# Designing a nanobody against a bacterial tRNA methyltransferase

Our target is a bacterial tRNA (guanosine(18)-2'-O)-methyltransferase.

Here is its sequence: MDNKFIIDNLSPMVSENRLETFINVLNNRTYYITVVLEDLFQSHNASAVLRSCDCFGIQNVHVIENTYQFKENPDVSLGSSQWLTKFKYNSSENNSIKAIENLRKQGYRIVATTPHTNDVNLNDLDLEKGKIALFFGAELPGLSQTVLEQADEFVKIPMYGFTESFNISVSAAICLYDIVNRLKNSNIKWQLSELEKEELLAKWLKVSVRESEKILKLLKVRNS

And here is the starting nanobody, which we number sequentially along the chain: DVQLQESGGGLVQAGGSLRLSCAASGSISRFFEMGWWRQAPGKEREFVARIFSASETRLADSVKGRFTISIDSAENTLALQMNRLKPEDTAVYYCFARGFRKYWGQGTQVTVSS

Here is the predicted structure of the unmutated complex.
């Protein structure tokens, strides 16, 4: 079904405020940064990261399930994940390799978050080099050896205390805040194209309008 | 970028009619919504009428039954037919269009004398 047809026929079925909110959020969404979660164990961390992605305008989230199944906690995400596009990798021997291959085909650099001394500081990560797939690992073991061997760059959040790492959901929020803020203050074309906006708006309208698939089928028959 | 230009305003006596037109510099099919807003002297700009794609329309209560909004796809224009005009309809009328951005025209004066 054509995205313009969906938008034209469903837009009148939401309130003015709802439509304005969709458009404002859509204009702040990006595919320039995507977040990749490898084997997150705890649902509250997973949900907190999804909530941060929504808040900072990161549309696509990639979820790798090698050891642990990704589970959301609705009390933490508070409905934020329904607006995100999630990709799951759980059917291969090495799901991390499949995710990396897919992301490279889409033109993403593989950027691993690690606390290692020789990593680039977060605020020094060069955003001009191209699209970023930012990888966050499991709570205790961190990123797998597969990701560490395949990564194009390594980034750290500088820390000056006795503690050598943050909780993963805190790390994600810090990274996204810094990167998205710098991106919006740059000349990089981070915004969605008009076609990408149409596709996403159509999806959000279908989620928001009750019985949308039935309505669209009836209208399609009437116009054919 | 898209430019909107209103026409058809003027002076009319109470009970009369006017037809406003709004021309767009690009195809109007790119918009989800088009409409008319008005601003009387010393007042805030207020909603008058809007139209979505396939003829879904909404009008302010103060103009229902008197005003009609329409799109002429062949002429690439939005129209507002205003009948049984009242002095309180006196205002600058602005064409409005919304896609992923909002666009406003420069406005056209409508004056209704008693």

All the structures and binding effects we discuss are computed, and none has been measured.

## Step 1: S53H and F100Y

We begin with two nanobody mutations, S53H and F100Y. In CDR2, S53 rests against target D8. In CDR3, F100 lies against target L26, K197 and E198, with a backbone hydrogen bond to N27.

The pair comes out behind in the prediction, so our starting sequence remains the working design. The model cannot place this variant reliably, and we cannot tell which mutation is responsible.

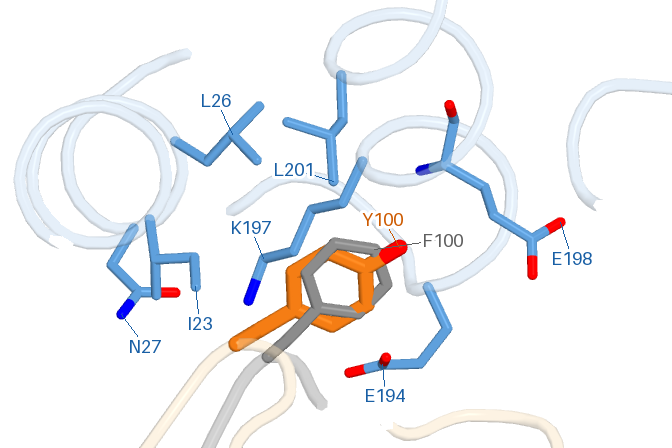
F100Y, with the old side chain in gray, the new in orange, and target residues including L26, K197 and E198 in blue. Each close-up shows one of several predicted models, with close polar atoms joined by dashes; some don't hold up in repeat predictions, and the text doesn't count them.

## Step 2: F52I

Next, F52I replaces a CDR2 ring that sits against target P12.

This is predicted to be deleterious, and we keep F52. No dependable pose emerges, but aromatic rings often stack well on proline, and a branched isoleucine may be a poor substitute.

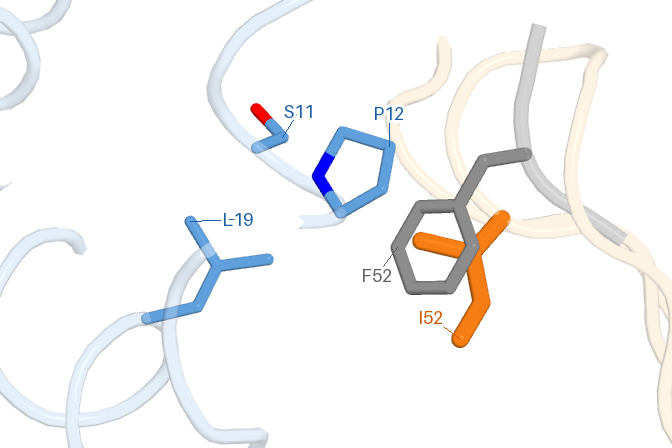
F52I beside target S11, P12 and L19.

## Step 3: A54N and G99Y

Now two small residues grow, through A54N in CDR2 and G99Y in CDR3. A54 has no lasting contact with the target, and G99 only grazes its I23.

Together they come out ahead in the prediction, and both enter the working design. Y99 lies against target E194 and hydrogen-bonds to E198. N54 brushes target D8, N9 and P12, while its neighbor S53 gains a hydrogen bond to D8. The added contact plausibly helps, though we cannot divide the credit.

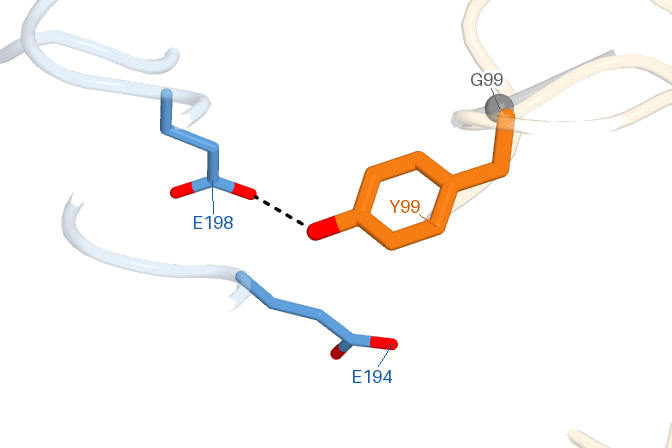
G99Y with target E194 and E198.

## Step 4: R30L and F100I

Consider R30L with F100I. In CDR1, R30 forms a salt bridge with target E194. F100 now touches target I23 and L201 as well as its earlier partners.

The prediction puts this variant far behind, and we drop it. Its pose is uncertain. Leucine cannot form the salt bridge and isoleucine lacks the broad ring, so either loss could matter.

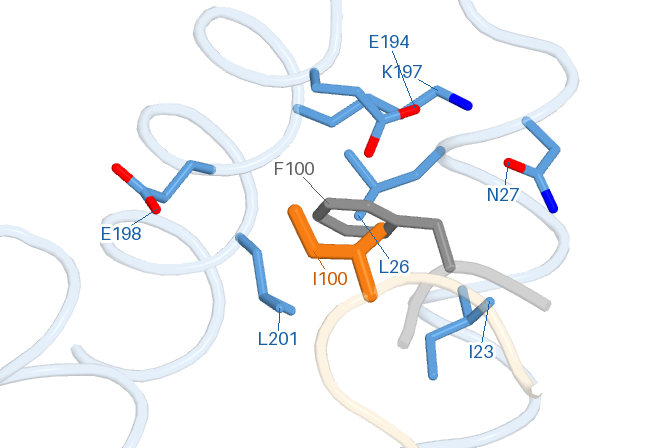
F100I among target I23, L26, K197, E198 and L201.

## Step 5: F100L

What happens when position 100 changes alone? F100L replaces the ring touching target I23, L26, K197, E198 and L201.

It is predicted to be deleterious, so F100 stays. Leucine keeps the backbone hydrogen bond to target N27 and leans on E194 and K197, but gives up I23, L26, E198 and L201. The ring probably reaches hydrophobic surface that leucine misses.

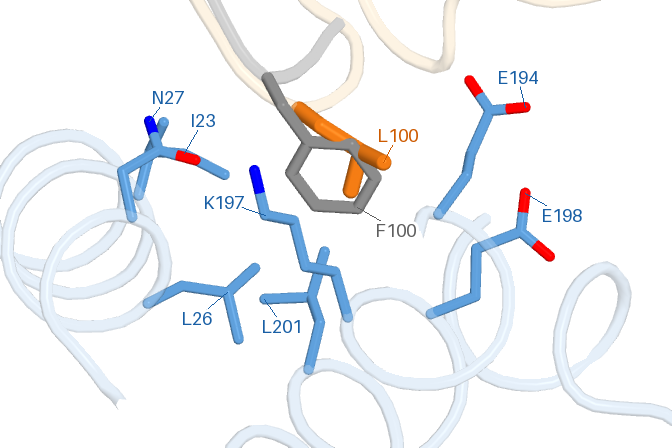
F100L with target I23, L26, N27, E194, K197 and L201.

## Step 6: S29G and F32P

We move to CDR1 for S29G and F32P. S29 makes a backbone hydrogen bond to target K4, and F32 nestles against target I7, I23 and L201.

The combination is predicted to be strongly deleterious, and neither mutation is kept. Without a trustworthy pose, we can only infer why: proline removes the aromatic ring and constrains the backbone, while glycine may loosen the loop.

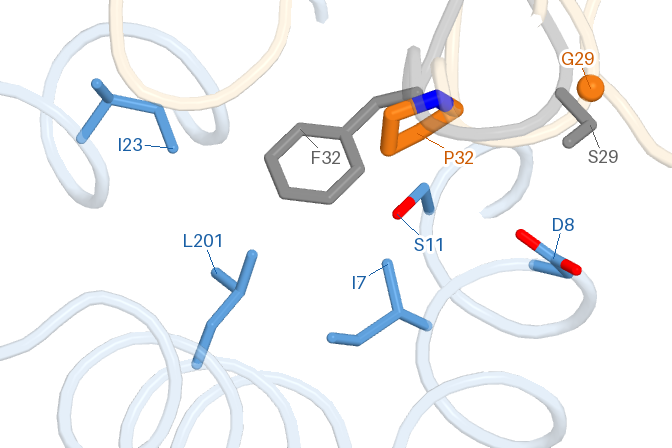
F32P and S29G with target I7, D8, S11, I23 and L201.

## Step 7: E56T

Back in CDR2, E56T changes a glutamate that only skims target P12.

Threonine comes out ahead in the prediction and joins the working design. It settles against P12, while nanobody F52 gains contact with target S11, and N54 with target D8. A short, neutral side chain probably fits better here, and shedding negative charge may suit this acidic surface.

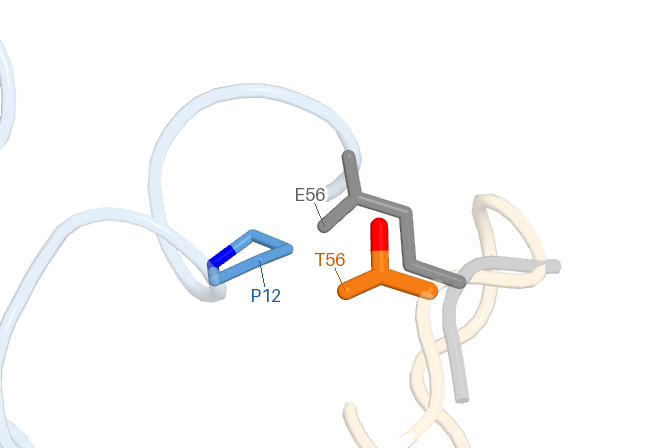
E56T next to target P12.

## Step 8: N54L and Y99K

Here we have N54L and Y99K. N54 rests on target D8, while Y99 touches target E194 and hydrogen-bonds to E198.

In the prediction the pair falls behind, and we set it aside. K99 forms salt bridges with both glutamates, yet nanobody R30 loses its own bridge to E194. Meanwhile L54 finds no stable partner, F52 leaves target P12, and S53 loses its hydrogen bond to D8. The new bridges apparently do not make up for these losses.

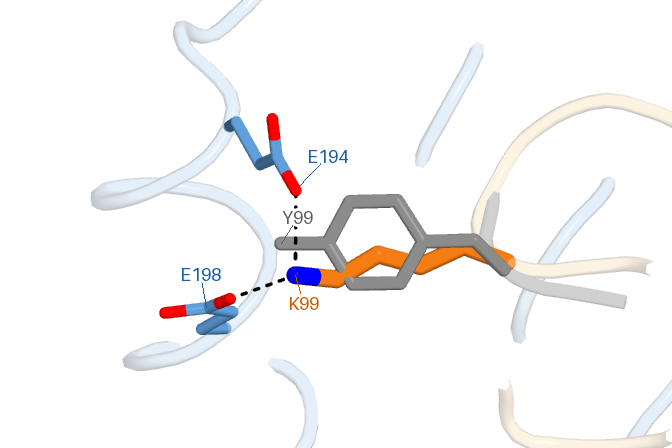
Y99K with target E194 and E198.

## Step 9: F52Y

F52Y adds a hydroxyl to the ring lying against target S11 and P12.

The predicted effect is deleterious, so phenylalanine remains. Tyrosine holds on to P12 but not S11, and nanobody N54 slips away from target D8. Perhaps the hydroxyl is hard to accommodate without shifting the loop.

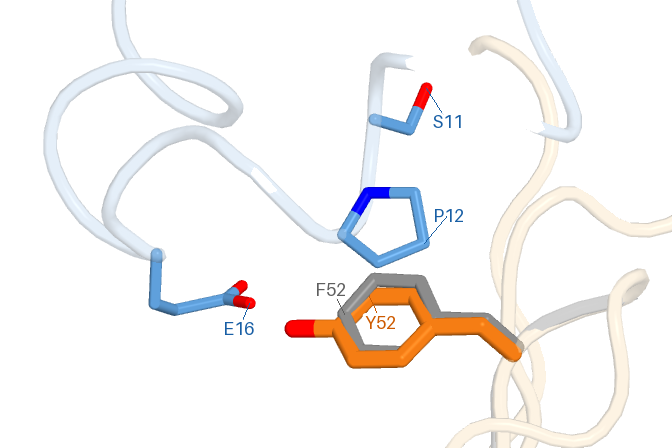
F52Y near target S11, P12 and E16.

## Step 10: R98W

In CDR3, R98W replaces an arginine that forms salt bridges with target E16 and E20 and touches I23.

This one comes out far behind in the prediction, and we retain R98. Tryptophan contacts target L19, E20 and I23, but the bridges disappear, and nanobody F52, N54 and T56 all lose some packing. Positive charge seems more useful than bulk beside these glutamates.

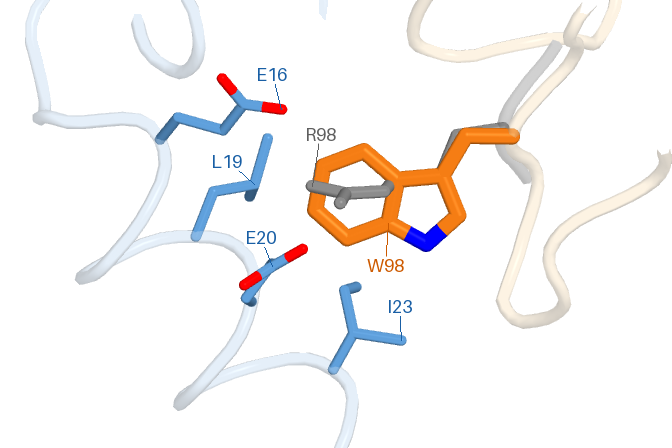
R98W with target E16, L19, E20 and I23.

## Step 11: E33Y

Now take E33Y in CDR1, where the nanobody's glutamate sits near another negative charge, target E16.

The mutation is predicted to be strongly beneficial, and the working design takes it on. Y33 lies against target L19 and hydrogen-bonds to E20, although F100 loses touch with target I23 and L26. The likely lesson is that one substitution can both remove a repulsion and supply useful contacts.

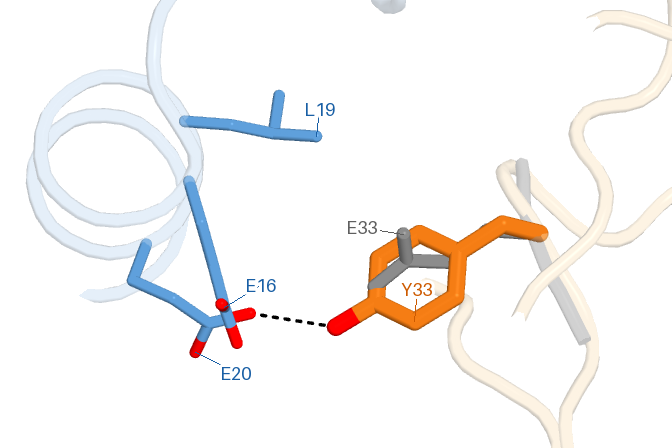
E33Y with target E16, L19 and E20.

## Step 12: S29N and Y33V

Staying in CDR1, we try S29N with Y33V. S29 has its backbone hydrogen bond to target K4, and Y33 engages target L19 and E20.

The pair lands far behind in the prediction and is discarded. N29 preserves the backbone bond, whereas V33 makes no consistent contact. That suggests position 33 needs reach as well as neutrality, though S29N may share the blame.

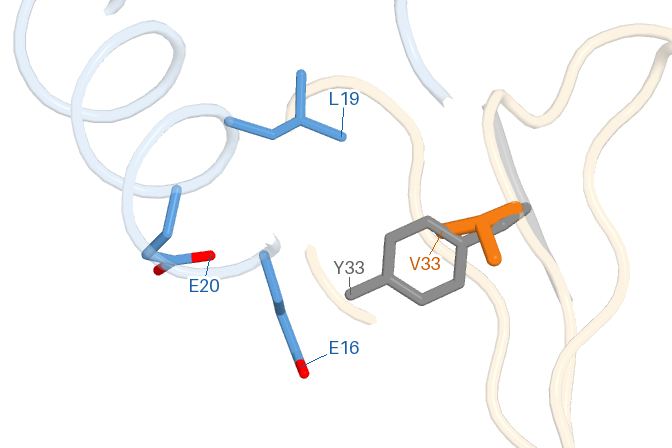
Y33V beside target E16, L19 and E20.

## Step 13: F32A

F32A trims the ring against target I7, I23 and L201 down to a methyl group.

We get a strongly deleterious prediction, and F32 stays. Alanine makes no lasting contact, and nanobody Y99 also loses its packing against target E194. Covering this hydrophobic patch appears to anchor the nanobody.

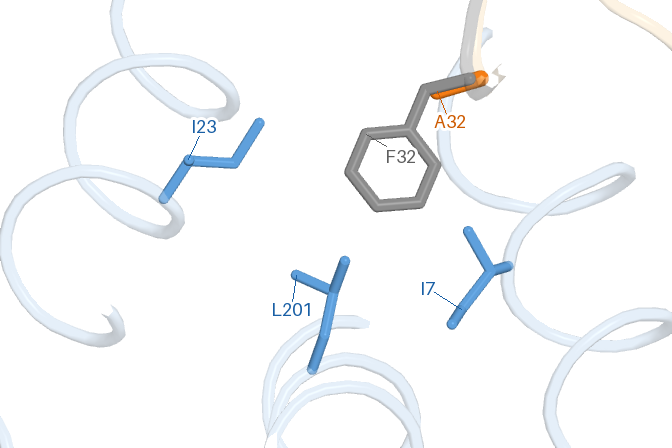
F32A facing target I7, I23 and L201.

## Step 14: F52L and Y99W

Next come F52L and Y99W. F52 sits on target S11 and P12, while Y99 lies along target E194 and E198, hydrogen-bonding to the latter.

Together they come out far behind in the prediction, so we keep neither. L52 retains only P12, and W99 hydrogen-bonds to E194 while resting on E198. Nanobody Y33, S53 and T56 lose packing, which may outweigh gains at N54 and F100. We cannot separate the two mutations' effects.

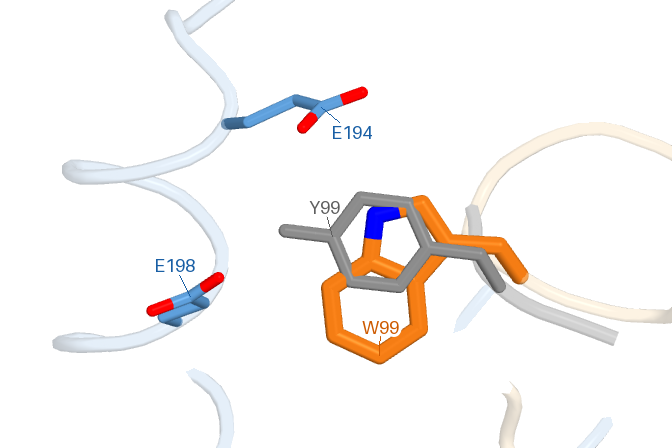
Y99W with target E194 and E198.

## Step 15: F52K

F52K puts a flexible, positive side chain where the ring meets target S11 and P12.

Lysine is predicted to be strongly deleterious and is not adopted. It merely brushes target P12, V14 and E16. Nanobody R58 gains a salt bridge to E16, but S29, Y33 and S53 lose contacts. Even near an acidic residue, this position seems to prefer phenylalanine's flat, nonpolar shape.

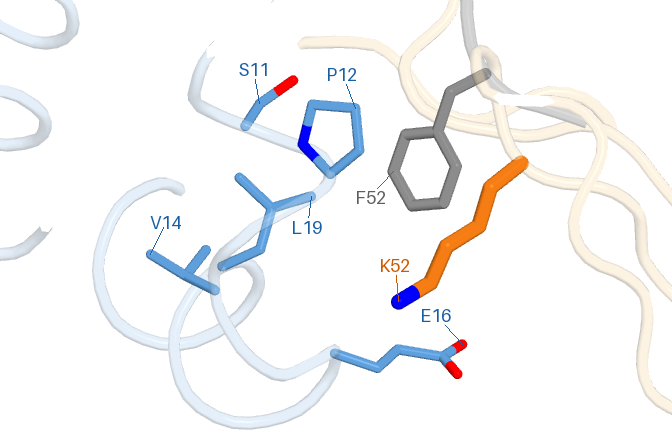
F52K among target S11, P12, V14 and E16.

## Step 16: Y99N and F100L

Y99N and F100L replace neighboring CDR3 rings. Y99 engages target E194 and E198, while F100 touches target K197, E198 and L201 and makes its backbone bond to N27.

The variant comes out behind in the prediction, and both rings stay. N99 only grazes target I23, and L100 rests on E194 and K197. Nanobody R30 loses its salt bridge, and Y33 switches its hydrogen bond from target E20 to E16. The smaller side chains probably fit this surface less well.

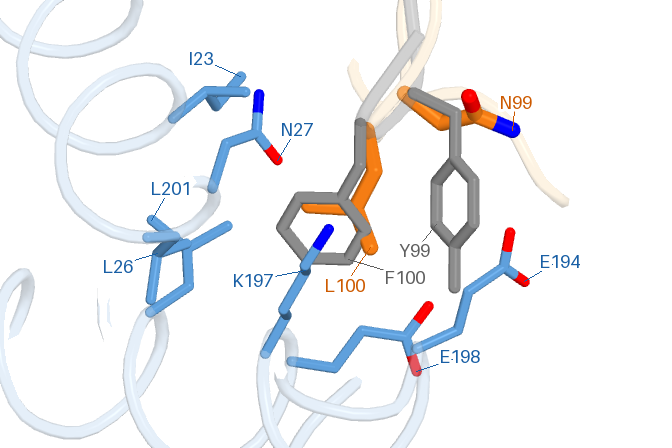
F100L and Y99N with target I23, N27, E194, K197, E198 and L201.

## What this target wants from a binder

Our best design carries E33Y, A54N, E56T and G99Y. It comes out far ahead of the start in the prediction, with a confidently modelled interface.

Here is its sequence: DVQLQESGGGLVQAGGSLRLSCAASGSISRFFYMGWWRQAPGKEREFVARIFSNSTTRLADSVKGRFTISIDSAENTLALQMNRLKPEDTAVYYCFARYFRKYWGQGTQVTVSS

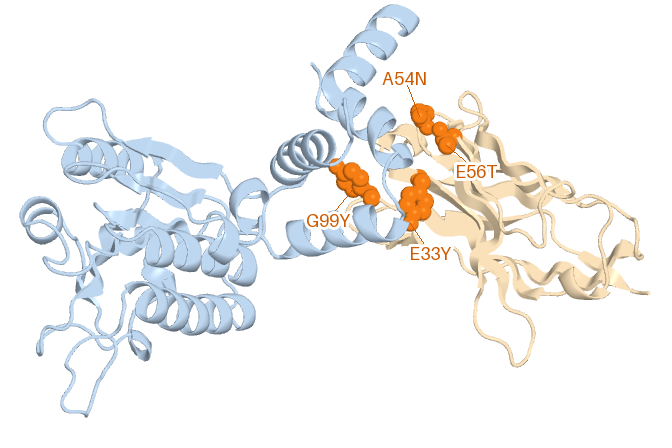
The whole final complex, with the target in pale blue, the nanobody in pale orange, and side chains that differ from the start as orange spheres.

So what do the predictions favor? First, they favor aromatic side chains across all three loops. Phenylalanine suits position 32 against target I7, I23 and L201, position 52 against S11 and P12, and position 100 against K197, E198 and L201. Tyrosine suits position 33, where it packs and hydrogen-bonds to a target glutamate. It plays a similar part at 99, though that position never changes alone.

Second, they favor well-placed positive charge: nanobody R30, R50 and R98 pair with target E194, E16 and E20, respectively, with the direct evidence coming from R98. Around these, T56 rests on target P12 and S53 on D8, while R58 and S29 supply hydrogen bonds to target P12 and K4.

Finally, the predictions argue against glutamate at 33 or 56, against shrinking the phenylalanines, and against trading the charge of R98 for bulk. At 52, even an added hydroxyl is disfavored. And whenever you see a new salt bridge, check what the rest of the interface gives up.